# Fitting a Minibinder to a Bacterial Response Regulator

Target sequence: MKKILIVDDSVSIANAMRRALESLRYEVETLHESATFFDGRVTAFDPDLLILDINMPRFDGFYVLEMAKKINTCPRAKFLMCSTKIFEQDLNRARSLGADDFLIKPFNAAELTAKISALIGPP

Starting binder: MTSEEYIRIFKTLDNIQLALMRLRERIEREGGGDRELIEDVDEISGAVGEIMLKVVEKIMRASRAEAQ

The predicted pose of the binder on its target:
Amino acid sequence: MKKILIVDDSVSIANAMRRALESLRYEVETLHESATFFDGRVTAFDPDLLILDINMPRFDGFYVLEMAKKINTCPRAKFLMCSTKIFEQDLNRARSLGADDFLIKPFNAAELTAKISALIGPP
Amino acid sequence: MTSEEYIRIFKTLDNIQLALMRLRERIEREGGGDRELIEDVDEISGAVGEIMLKVVEKIMRASRAEAQ
């Protein structure tokens, strides 16, 4: 029903999130390379929520967020930014680029679920 | 070209990619999973994706020039 795309270069973290969210009956896909965000797969999936890691090689989460907003890719989707460390400057930058919320690693399934429910509601 | 013109090009490529993905699904379902044809479609889809990534870079460059 509700579709979630996880963009994180850590396969283990992405898979852990995927398992938790699939157990709650969200439809979940993962991307492990930020460069592939713009090759058409994201548009085809049409997510309701993007969980976007900030610290990725080549194209970091800020770049992906900025370009997705400029191109208007997935205009209905909520953007949940995810990072191991968030400084106030990072929060301000993400907000100015249009992020909807943030999640700081490490987190447990309950924290993840609470954020997602607040942004897009139940599955 | 302007960033807006590049964005329109990107969106056309996006539609082409969606059509290729739907074609792949049809081959899988109706063609009994014709592996050779699927591989050919995947090759074309990969090339389209590469063009899309180049266009994203052009959008960013054009947008930054326009903001000055």

The target is a bacterial response regulator. The 68-residue binder lays two helices across a site where nonpolar target residues, including F38, M67 and I71, lie among polar ones such as D39, T43 and K70. All structures and binding changes here are computed, not measured. Each mutant is built from, and compared with, the best design so far, called the incumbent.

## Contacts along both helices

Problem: Binder I7 rests against target K70, and binder Q17 hydrogen-bonds to the backbone of target D39 beside G40. What follows from I to V at position 7 with Q to L at position 17?

Solution: Predicted binding is reduced, and the mutant has no reliable pose. Valine offers less surface and leucine cannot make the hydrogen bond, so either mutation could be responsible.

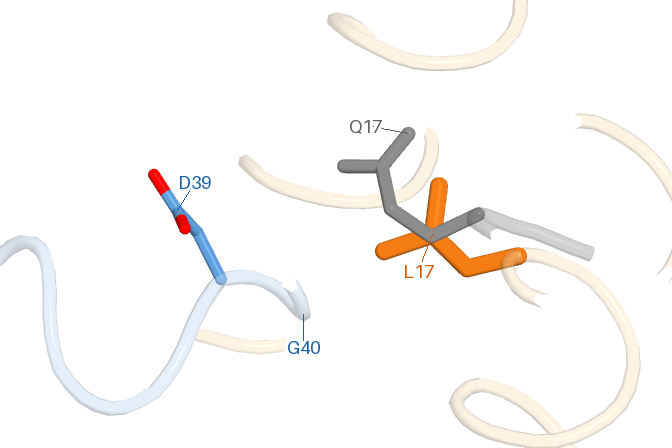
Q to L at position 17 near target D39 and G40, with the old side chain gray, the new one orange and target residues blue. In every panel, a dashed line is a polar contact in that particular model; some don't hold up in repeat predictions, and the text doesn't count them.

Problem: Binder D14 hydrogen-bonds to target T43, while binder M60 lies against target Y63, E66 and M67. How does D to T at position 14 fare alongside M to Q at position 60?

Solution: The pair reduces predicted binding, leaving the binder's placement uncertain. Polar glutamine may replace methionine's greasy surface poorly, but the mutations are not separated here.

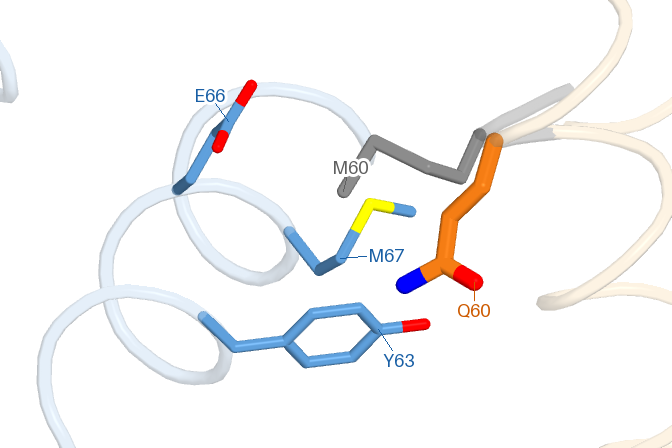
M to Q at position 60, laid onto the earlier pose, with target Y63, E66 and M67.

Problem: Binder F10 contacts target F38 and I71, and binder M21 contacts target R41 and A44. What about F to Y at position 10 with M to R at position 21?

Solution: Predicted binding is greatly improved, and both mutations enter the incumbent. Y10 keeps the ring contacts and hydrogen-bonds to the target's F38 backbone, while R21 retains only A44. The new bond is a plausible cause, though neither mutation is tested alone.

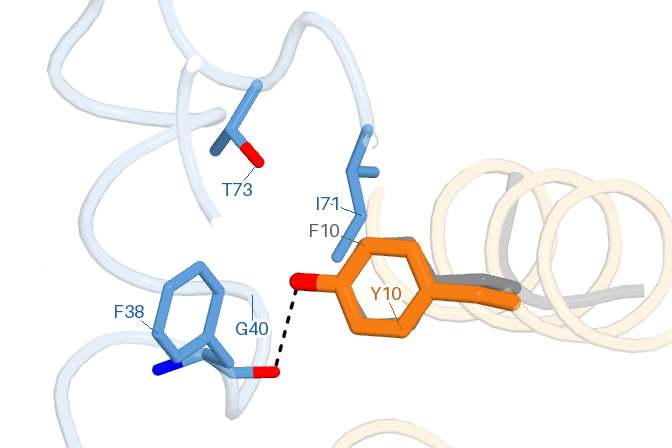
F to Y at position 10, with target F38, G40, I71 and T73.

## Around target K70

Problem: Binder S63 touches target K70. What does S to D at position 63 do?

Solution: Predicted binding is essentially unchanged, so serine stays. The aspartate forms a salt bridge with K70 but also sits near negatively charged target E66, and the effects may cancel.

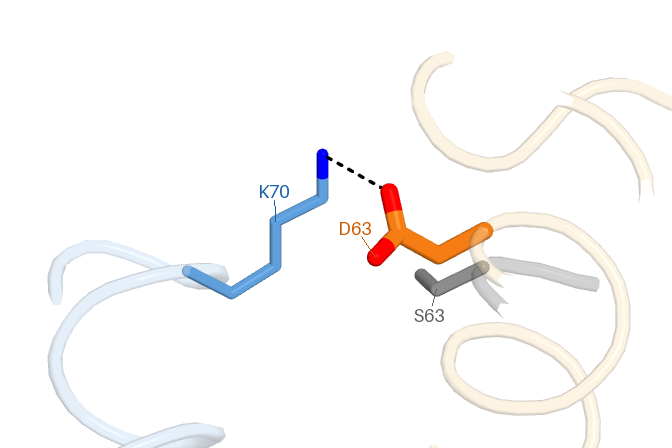
S to D at position 63, with target K70.

Problem: Binder I7 now leans on target K70 and I71. What comes of I to Y at position 7?

Solution: Predicted binding is sharply reduced. No dependable pose emerges, so contacts cannot explain the loss, although the ring may simply be too bulky.

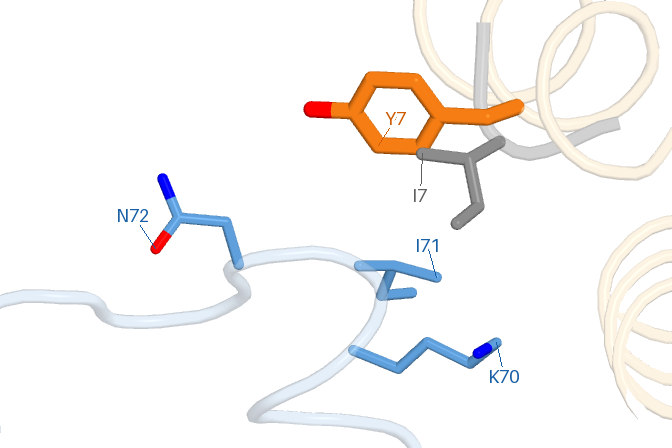
I to Y at position 7, with target K70, I71 and N72.

## The flanks of target F38

Problem: Binder L53 meets target T36, F38 and D39. Does its isomer behave differently, with L to I at position 53?

Solution: Predicted binding is improved, making this mutant the incumbent. I53 keeps D39 and trades the others for target A35 and F59. Elsewhere, binder Y10 reaches target T73, binder E57 reaches target F59, and binder S63 hydrogen-bonds to target K70. Branching nearer the backbone may seat the helix better.

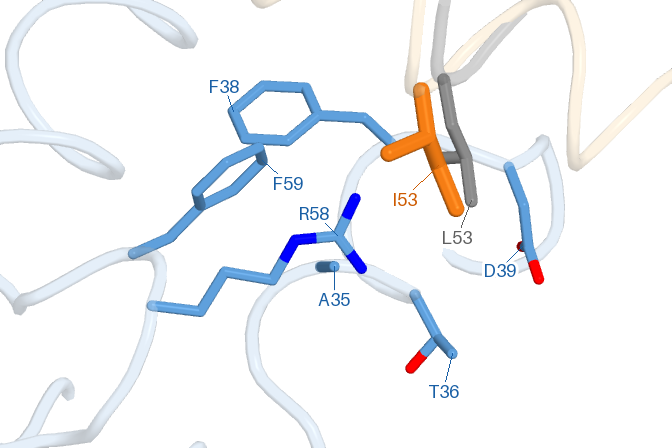
L to I at position 53, with target A35, T36, F38, D39, R58 and F59.

Problem: With binder I53 against target A35, D39 and F59, what is the effect of I to M at position 53?

Solution: The mutant shows greatly reduced predicted binding. M53 touches target T36 and D39, giving up A35 and F59. All three residues tried here are hydrophobic, so shape probably decides.

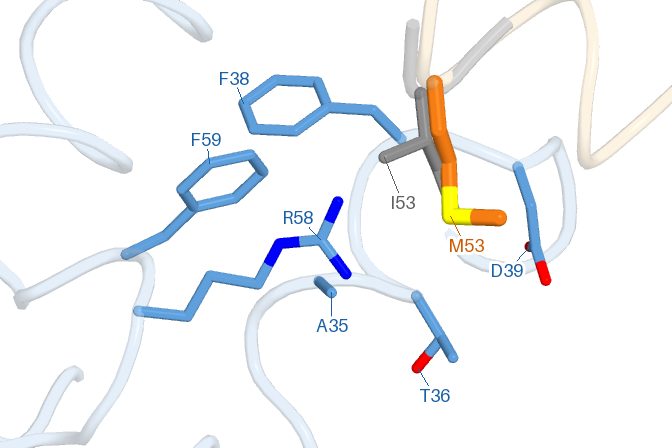
I to M at position 53, with target A35, T36, F38, D39, R58 and F59.

Problem: Binder D14 now touches target T43 without a hydrogen bond. What does D to T at position 14 do alone?

Solution: Predicted binding hardly moves, and aspartate stays. Threonine keeps the T43 contact, suggesting the charge is dispensable. This casts suspicion on the earlier mutation at position 60, though the incumbent has since changed.

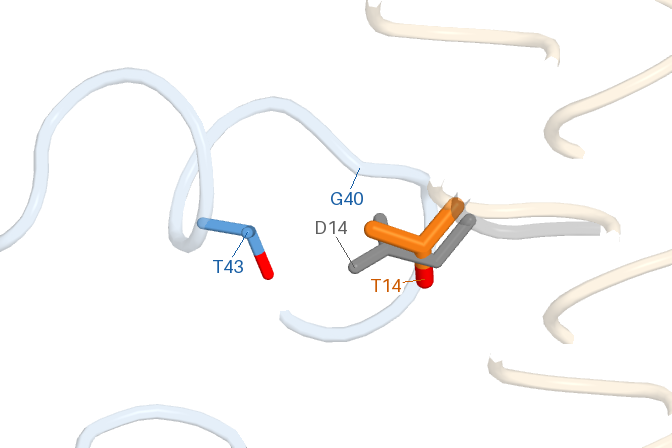
D to T at position 14, with target G40 and T43.

Problem: Binder V56 contacts target F38, Y63 and M67, while binder E57 lies on target F59 and forms a salt bridge with target R58. What results from V to A at position 56 with E to G at position 57?

Solution: Together they reduce predicted binding. A56 keeps only F38, G57 merely grazes target Y63, and binder I53 loses target F59. Lost packing, the missing salt bridge and glycine's tendency to loosen helices could each contribute.

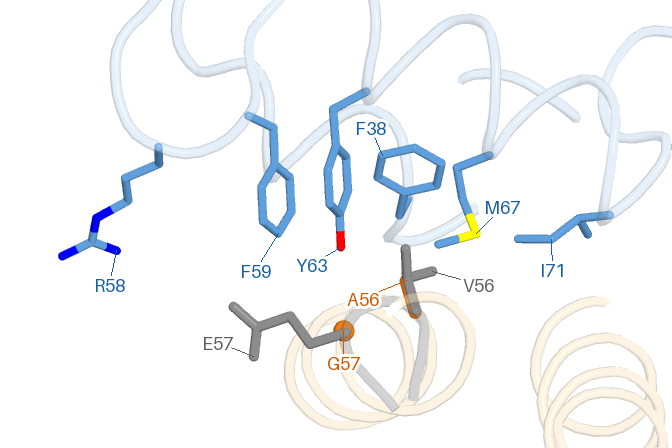
V to A at position 56 and E to G at position 57, with target F38, R58, F59, Y63, M67 and I71.

Problem: Binder Y10 hydrogen-bonds to the backbone of target F38 and contacts F38, I71 and T73; binder M52 covers target D39 and G40. How about Y to D at position 10 with M to D at position 52?

Solution: Predicted binding is heavily reduced, with no trustworthy pose. One mutation removes a ring from nonpolar surroundings, and the other puts negative charge near target D39. Either might be costly.

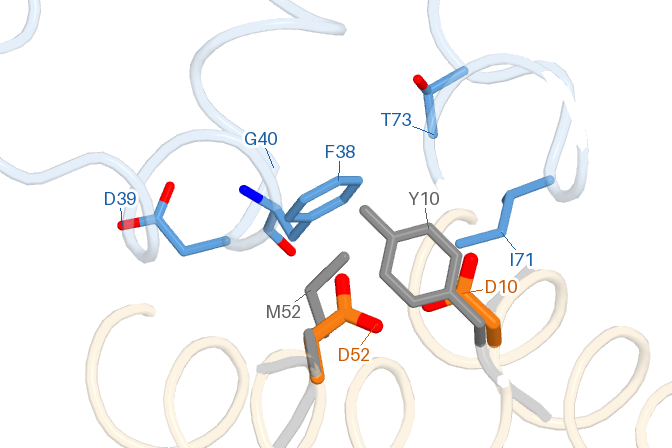
Y to D at position 10 and M to D at position 52, laid onto the earlier pose, with target F38, D39, G40, I71 and T73.

## Target T43, I71 and D39

Problem: Binder D14 still rests on target T43. What happens with D to L at position 14?

Solution: This mutant improves predicted binding and becomes the incumbent. L14 keeps T43 and binder L18 regains target A44, although some second-helix contacts lapse, including the hydrogen bond to target K70. Since threonine made no difference, the gain probably reflects leucine's larger nonpolar surface more than removal of charge.

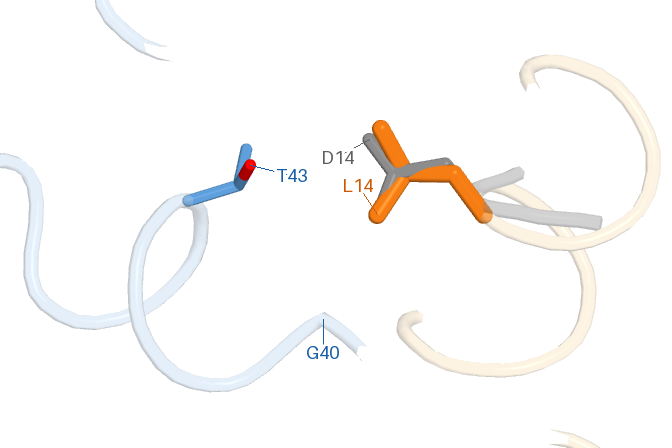
D to L at position 14, with target G40 and T43.

Problem: Binder I59 contacts target M67, K70 and I71. Does I to V at position 59 matter?

Solution: Predicted binding stays about level, and isoleucine is retained. V59 loses I71, but binder I7 and V56 pick it up, perhaps compensating.

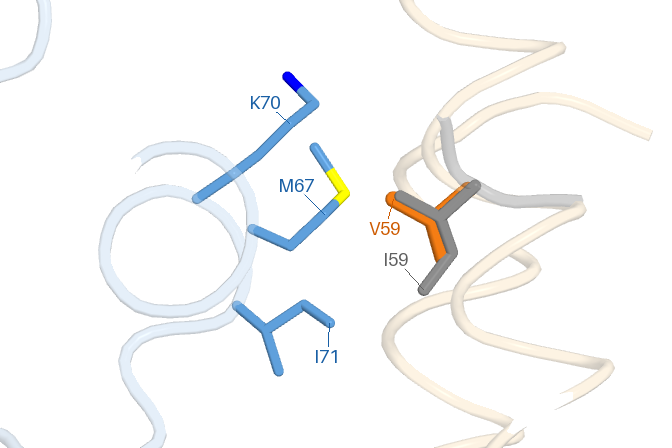
I to V at position 59, with target M67, K70 and I71.

Problem: Binder M52 now touches only target D39. What does M to L at position 52 bring?

Solution: Predicted binding is effectively unchanged, so methionine remains. Leucine, similar in size and also nonpolar, appears to serve equally well against D39.

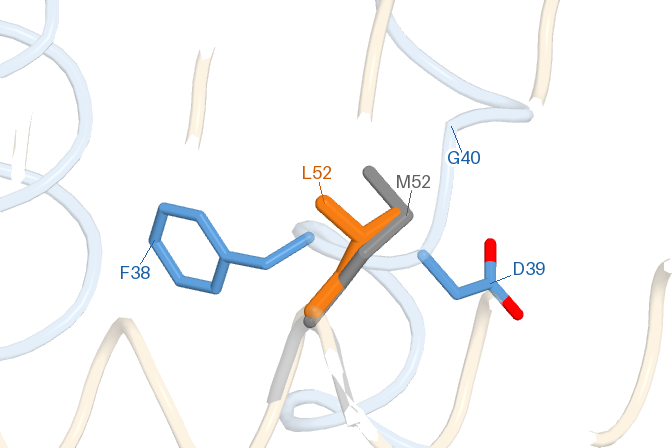
M to L at position 52, with target F38, D39 and G40.

Problem: Binder L18 sits against target A44. How does L to Q at position 18 compare?

Solution: The incumbent stands, with predicted binding much the same. Q18 leaves A44 and only brushes target T43, suggesting the leucine contact contributes little.

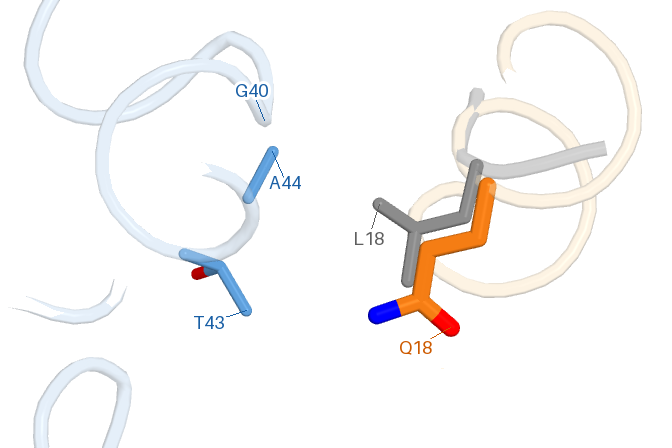
L to Q at position 18, with target G40, T43 and A44.

Problem: Binder K11 now scarcely reaches target I71. What follows from K to R at position 11?

Solution: There is no clear change in predicted binding, and lysine stays. R11 hydrogen-bonds to the I71 backbone, but this bond may gain little over bonding to water.

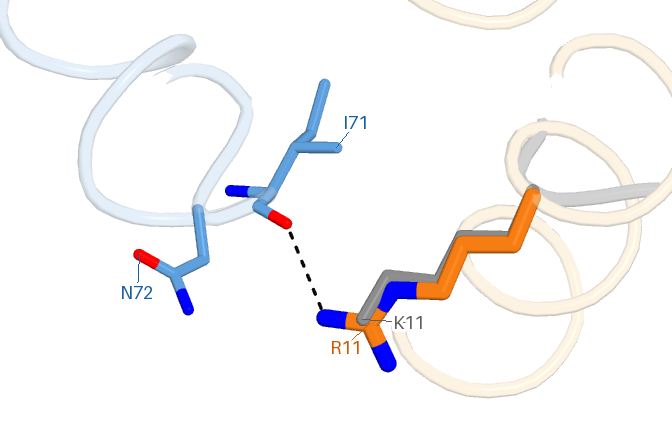
K to R at position 11, with target I71 and N72.

Problem: Binder M52 remains against target D39. What about M to W at position 52?

Solution: Predicted binding is markedly reduced. W52 spreads over target F38, D39 and G40, but binder Q17 loses its hydrogen bond, binder Y10 loses target T73 and binder I53 loses target A35. Because leucine is tolerated, the ring's bulk probably displaces these contacts.

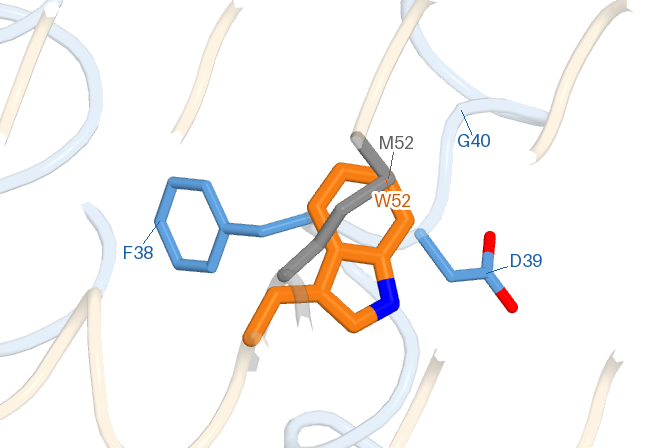
M to W at position 52, with target F38, D39 and G40.

## The whole interface

The best design carries Y10, L14, R21 and I53. Its predicted binding is greatly improved over the start, and its modelled interface is confident.

Final binder: MTSEEYIRIYKTLLNIQLALRRLRERIEREGGGDRELIEDVDEISGAVGEIMIKVVEKIMRASRAEAQ

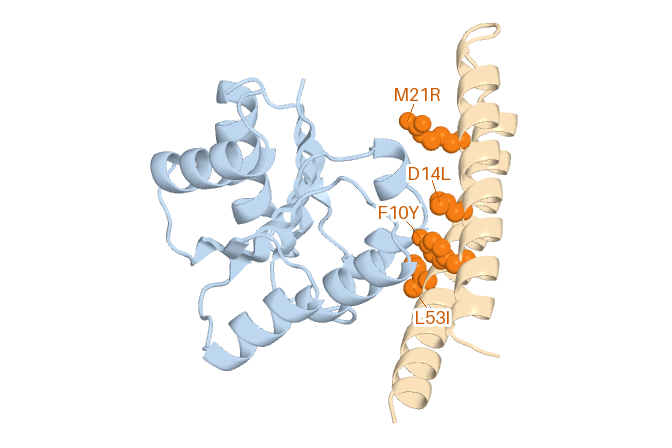
The final complex, with the target pale blue, the binder pale orange and side chains that differ from the start as orange spheres.

The predictions favor isoleucine at binder position 53, against target A35 and F59, and leucine at position 14, against target T43. Evidence from paired mutations, which is less certain, supports tyrosine at 10 and glutamine at 17 for backbone hydrogen bonds, valine at 56 and methionine at 60 over the nonpolar patch around target M67, and glutamate at 57 beside target R58.

Binder positions 11, 18, 59 and 63 tolerate the substitutions tried, and 52 accepts a medium-sized nonpolar residue. The predictions disfavor large rings at 7 and 52, methionine at 53, and aspartates at 10 and 52 together. Overall, they favor side chains whose shape fits over added bulk or extra polar contacts at the edge.